Client: The target is a peptidylprolyl isomerase from Basidiomycota: MAKPGNRVSMRYVGKLQNGSVFDSNTKGRPFSFRLGKGEVIKGWDEGVKGMQVGSERRLTCPPHLAYGKTKLPGIPANSTLIFDVKLLEIK

My starting minibinder has 86 residues: EEEEFEEDEDEEGGGLLSYLSRRARRRIVRLLVRAAREGNDEEAREQLRGFFIPRNLMRYLFREVRRYRRDPDAFRRFLRRVLLAR

Predicted starting complex, target first:
Amino acid sequence: MAKPGNRVSMRYVGKLQNGSVFDSNTKGRPFSFRLGKGEVIKGWDEGVKGMQVGSERRLTCPPHLAYGKTKLPGIPANSTLIFDVKLLEIK
Amino acid sequence: EEEEFEEDEDEEGGGLLSYLSRRARRRIVRLLVRAAREGNDEEAREQLRGFFIPRNLMRYLFREVRRYRRDPDAFRRFLRRVLLAR
């Protein structure tokens, strides 16, 4: 299962609370990062821990676990984000 | 006294990558400055692949890489203001 320090490969769909998809990775090269190192939003570093390969989770990330007060293109300030994630691989 | 809130109380617009660790932000700045200096955007994109940067933000950042291609020192200062602000 996924532990801090592991490099993990994932699929995801990220949505605003109104259902609009602001980003996704559902085909092609998976998204890969080192877990627990602040390379992703805090909600991911916390919520991916303990996932088994092949499993899926829905992560509901309030602003302090996502982008906070920062307004990004297509993502309003203080957004709660919903991610459907699937763990493909632990390296 | 008619003014209670100041719009300019923002500290330089906030950090666009404040959701990442300081170490990650510094690595990203280094990679983007190198891309502006060397013109190797695809290599920089590959090395940034391990950081969660939304697609539209990534597009914005590389537009700025191309805009500052001939002035990487100015780009580093710009990026430190925009990405590393607290």

Where does it sit?

Consultant: Two binder loops make most of the contacts. One runs along the target's K37 to I41 and reaches Y67, T70 and L72. The other places the binder's F52 in a pocket lined by the target's Y12, F31, V40, W44 and F83. Target residues D23 and R29 offer charges nearby. All structures and binding effects here are computed, and none has been tested experimentally.

Client: What happens with A24I, R49N and F51L in the binder?

Consultant: A large predicted loss, with no reliable pose. In the parent sequence, A24 grazes the target's G38, R49 lies against its R29, and F51 rests on its E39. Removing the like-charge pairing with R29 sounds helpful, but the three effects cannot be separated.

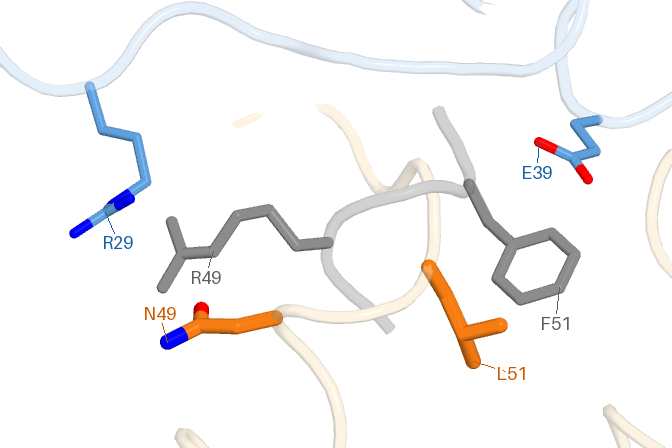
R49N and F51L near the target's R29 and E39, with old side chains gray, new ones orange and target residues blue. Throughout, dashed lines are the polar contacts of just the one model drawn; the text counts only contacts that most of the models share.

Client: And L16Y, L20V and R49I?

Consultant: Predicted affinity falls steeply, and the model cannot place the binder confidently. L16 normally touches the target's L72, and L20 its E39 and V40. A bulkier tyrosine and shorter valine may spoil that fit, though R49I also changes the contact with target R29.

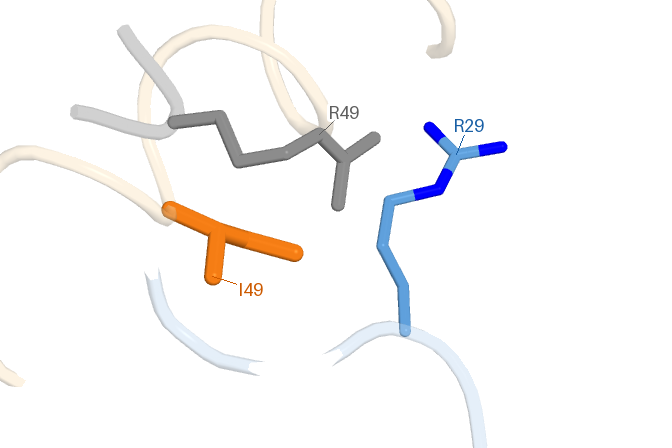
R49I beside the target's R29.

Client: What about F52H alone?

Consultant: It underperforms badly in silico, leaving no credible pose. Histidine keeps a ring but is smaller and more polar than phenylalanine, which probably suits the target's largely aromatic pocket poorly.

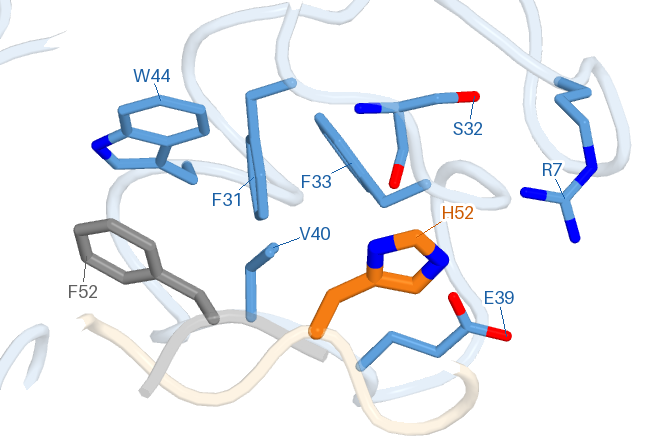
F52H with the target's F31, V40 and W44.

Client: How do R49E, G50L and F52L fare?

Consultant: They bring a large predicted loss and no dependable pose. Glutamate could in principle pair with the target's R29. However, G50L adds bulk where glycine skims the target's F31 to F33, and F52L takes the ring out of the pocket. Either might outweigh a better charge match.

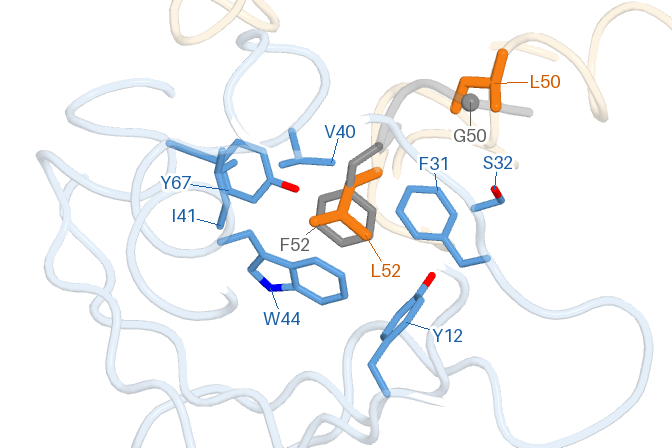
F52L and G50L near the target's Y12, F31 and W44.

Client: What do S21Y, E46Q and F51K do?

Consultant: Predicted affinity drops sharply, and the placement becomes uncertain. The binder's S21 hydrogen-bonds to the backbone at target K37 and G38, where tyrosine may be too bulky. E46Q removes the charge behind a salt bridge to target R29, and F51K replaces the ring against target E39. Any could contribute.

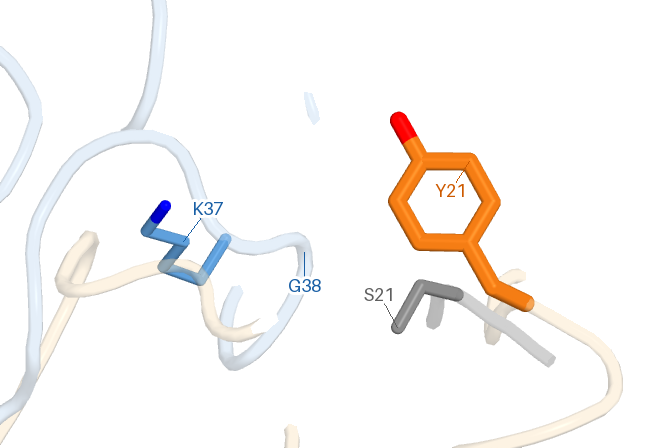
S21Y laid onto the parent's pose, beside the target's K37 and G38.

Client: And G15T, Y19V and F51N?

Consultant: This variant heavily underperforms in silico, without a trustworthy pose. G15 makes a backbone hydrogen bond to the target's T70, and threonine may restrict that loop. Valine is probably too short to cover the target's I41 and Y67 as Y19 does, while F51N alters the contact with its E39.

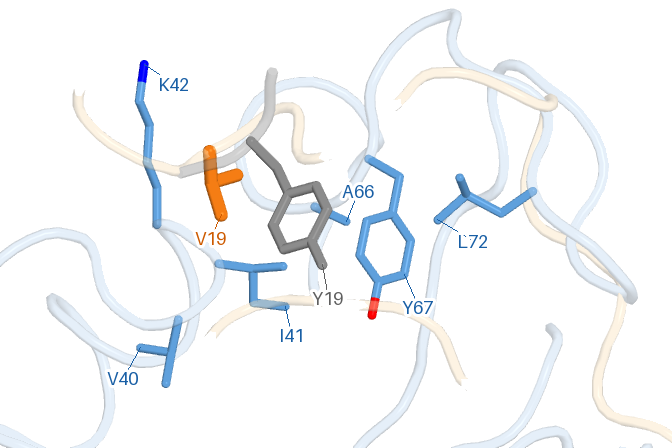
Y19V laid onto the parent's pose, near the target's I41 and Y67.

Client: What does F52N do by itself?

Consultant: It gives a large predicted loss, and no convincing complex forms. A small polar amide likely leaves the hydrophobic surfaces of the target's F31, V40 and W44 poorly covered.

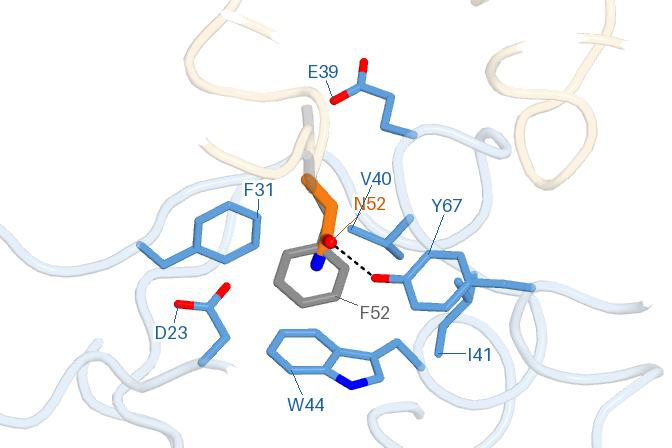
F52N among the target's F31, V40 and W44.

Client: How about L16M, I28V and F52Y?

Consultant: A large predicted gain, so this becomes the parent sequence. Y52 keeps the pocket contacts and the backbone hydrogen bond to the target's E39, and adds a hydrogen bond to its D23. Tyrosine offers both a ring for the hydrophobic wall and a hydroxyl for the carboxylate.

M16 reaches the target's P73 as well as L72, while position 28 has no steady contact before or after. Elsewhere, the binder's Y60 meets target P73, and its L20 leaves target V40. The new hydrogen bond is a plausible cause, but the mutations arrive together.

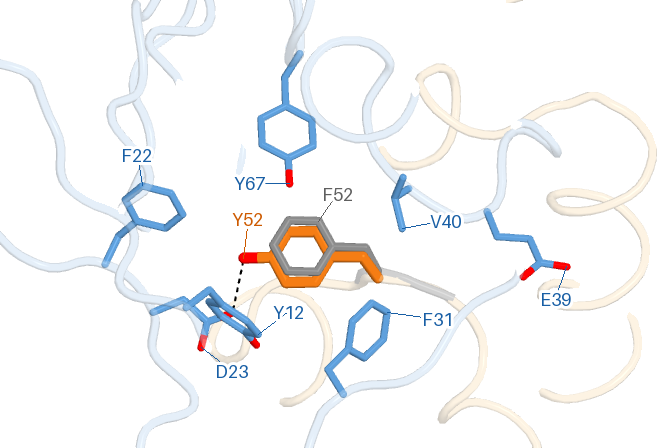
F52Y with the target's Y12, D23, F31 and V40.

Client: From there, what about S21E, R55Q and N56L?

Consultant: Predicted affinity falls. E21 keeps the contacts with target G38, and L56 still lies on target P73. Q55 retains the backbone hydrogen bond to target D23 but loses arginine's packing and salt bridge there. That is the likeliest explanation, although it is not isolated.

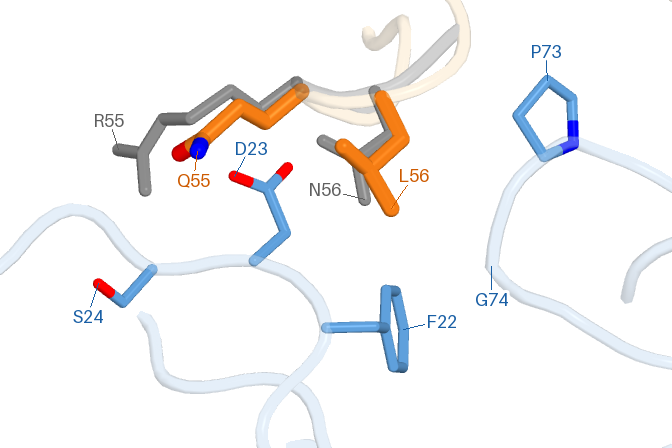
R55Q and N56L near the target's D23 and P73.

Client: And E12D?

Consultant: The prediction is essentially unchanged, and the parent sequence keeps E12. Neither acidic side chain contacts the target steadily from this loop position.

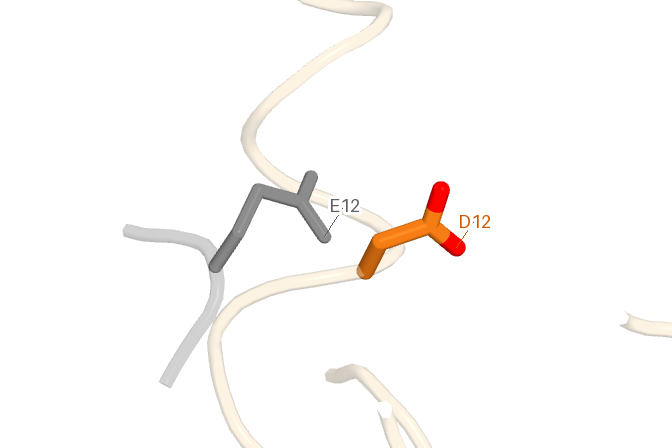
E12D, with the old binder laid onto the new pose and no target residue close enough to draw.

Client: What comes of E6D, Y52F and L57Y?

Consultant: A large predicted loss, with no reliable pose. Y52F removes the hydroxyl that bonds to the target's D23, and L57Y puts a bigger group against its L72 and P73. E6 has no steady contact. Phenylalanine does support a pose in the starting design, so the missing hydroxyl may be only part of the reason.

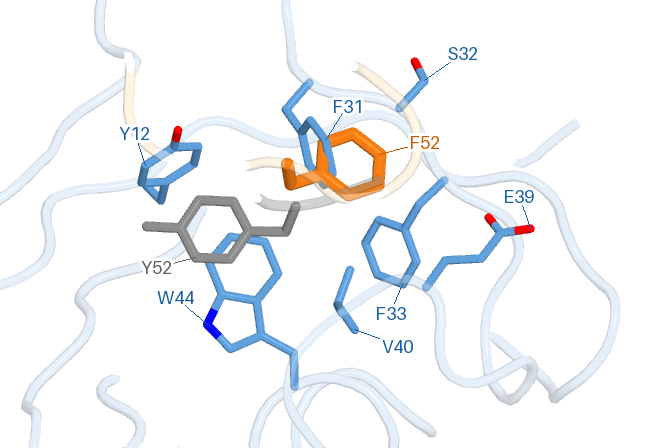
Y52F laid onto the parent's pose, among the target's Y12, F31, V40 and W44.

Client: What about Y52L, R55H and N56G?

Consultant: The variant falls far short in silico and has no settled pose. It gives up the pocket ring and both side-chain links to the target's D23. Glycine also removes the side chain on target P73 and may loosen the binder's helix.

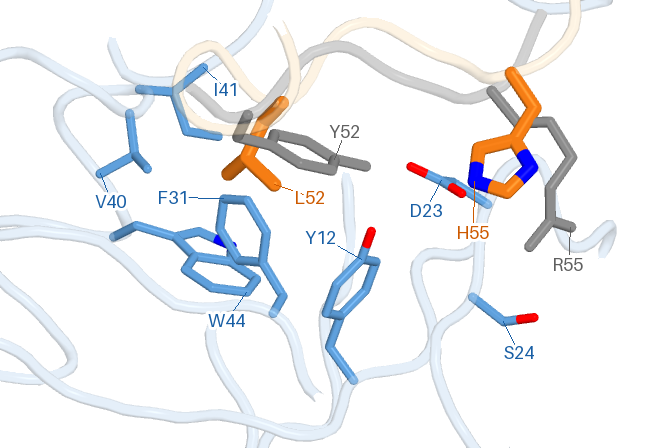
Y52L and R55H near the target's D23, F31 and W44.

Client: And S21Y, R49Y and N56Y?

Consultant: Predicted affinity plunges, and the binder's position is unresolved. Tyrosines now replace the residues touching the target's G38, R29 and P73, so crowding is possible. Both variants containing S21Y lose their pose, but each carries other mutations.

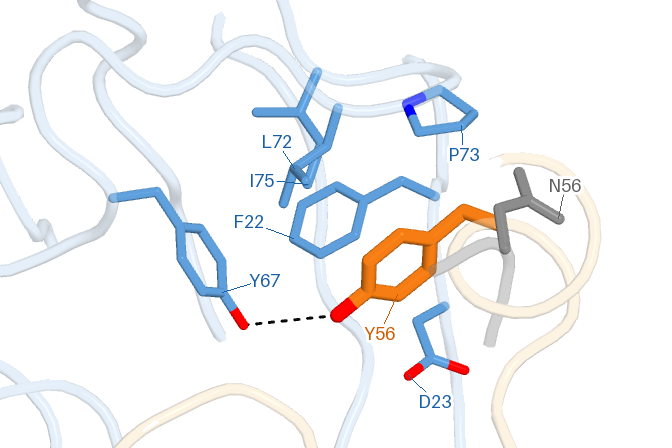
N56Y near the target's F22, L72 and P73.

Client: What does F51I do?

Consultant: It outperforms the parent sequence in silico and is carried forward. F51 packs against the target's E39, whereas I51 only brushes its F31 and E39, and the binder's Y52 loses contact with target F83. The contacts do not explain the gain. Perhaps the branched side chain favors a useful loop shape.

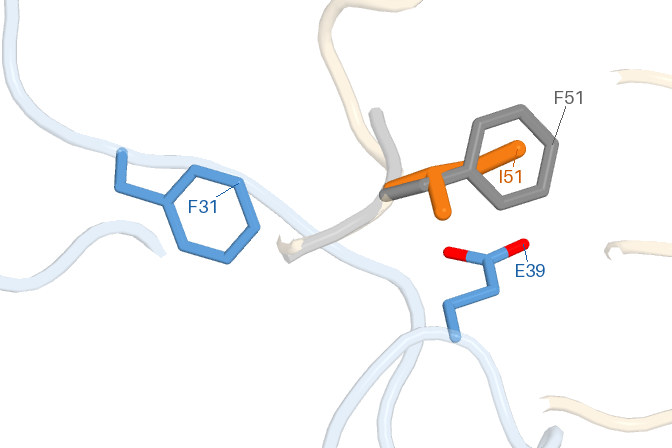
F51I beside the target's F31 and E39.

Client: How does N56P compare?

Consultant: Predicted affinity holds level, so N56 stays. Proline touches the target's P73 just as asparagine does, suggesting that the amide is dispensable here.

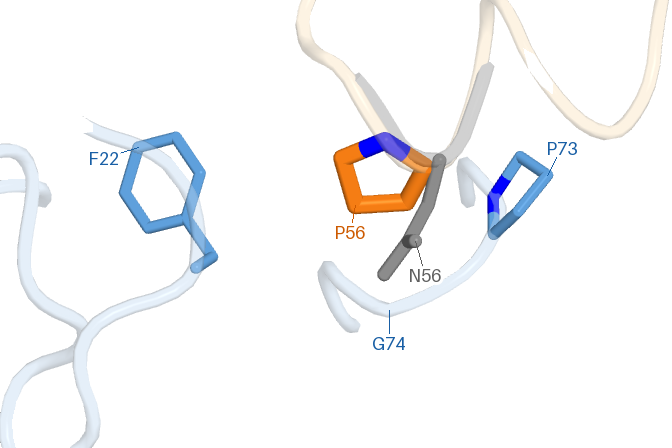
N56P near the target's F22, P73 and G74.

Client: And S21H?

Consultant: It is about even in silico and is not kept. Histidine preserves the packing and backbone hydrogen bond with the target's G38. A bond between backbones can survive a side-chain swap, which may explain the tolerance.

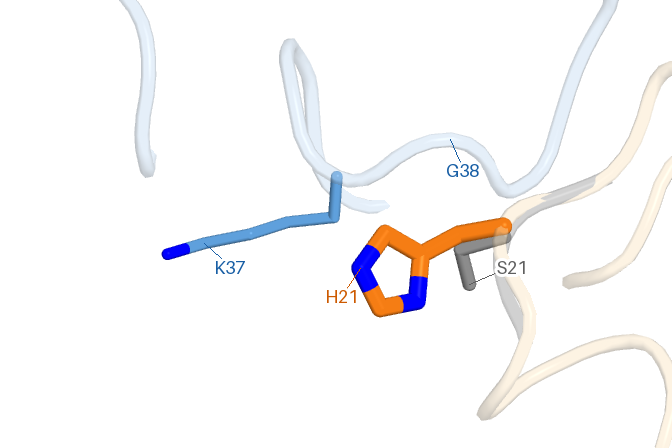
S21H beside the target's K37 and G38.

Client: What about V82E?

Consultant: No real predicted change, and V82 remains. This position in the binder's fourth helix has no steady target contact with either side chain.

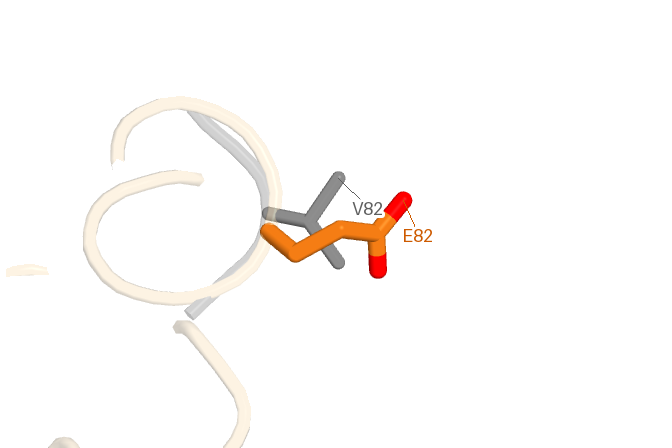
V82E, with no target residue close enough to draw.

Client: And R59E?

Consultant: Predicted affinity barely moves, so R59 stays. It shares a helix with the binder's R55, but neither arginine nor glutamate at 59 engages the target consistently.

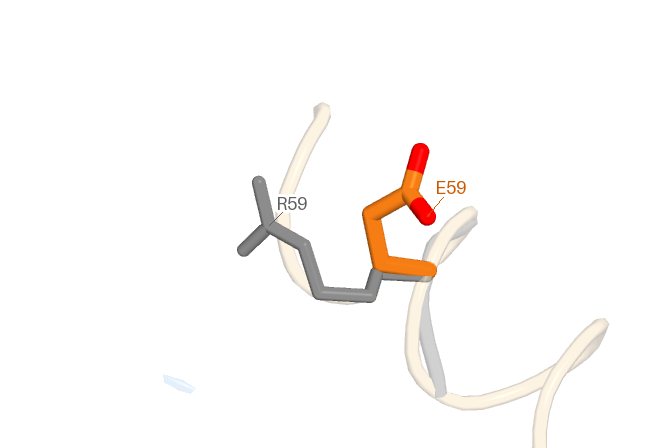
R59E, with no target residue near enough to show.

Client: Which design comes out best overall?

Consultant: The one carrying L16M, I28V, F51I and F52Y, with a confidently modeled interface and a large predicted gain over the start: EEEEFEEDEDEEGGGMLSYLSRRARRRVVRLLVRAAREGNDEEAREQLRGIYIPRNLMRYLFREVRRYRRDPDAFRRFLRRVLLAR

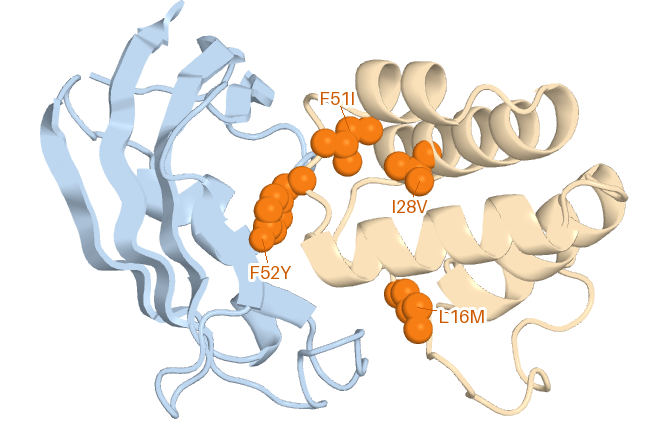
The final complex, with the target pale blue, the binder pale orange and side chains that differ from the start as orange spheres.

Client: So what does this target want from a binder?

Consultant: The predictions favor a large aromatic residue at binder position 52, against the target's Y12, F31, V40 and W44. The best design uses tyrosine, which also hydrogen-bonds to target D23. Next door at 51, isoleucine is preferred to phenylalanine.

Around that anchor, the favored design lays Y19 on the target's I41 and Y67, and P54 on its Y67 and I75. The binder's M16, L57 and Y60 cover the target's L72 and P73 patch with hydrophobic surface. Binder E46 pairs with target R29, and backbone hydrogen bonds link binder positions 14, 21, 52 and 55 to the target's T70, G38, E39 and D23, respectively. Most of these supporting roles are never tested singly.

Histidine at 21, proline at 56 and the changes at 12, 59 and 82 are tolerated without predicted benefit. The predictions argue most clearly against histidine or asparagine at 52. With less certainty, they also discourage leucine there, replacing R55, and crowding the rim of the site with tyrosines.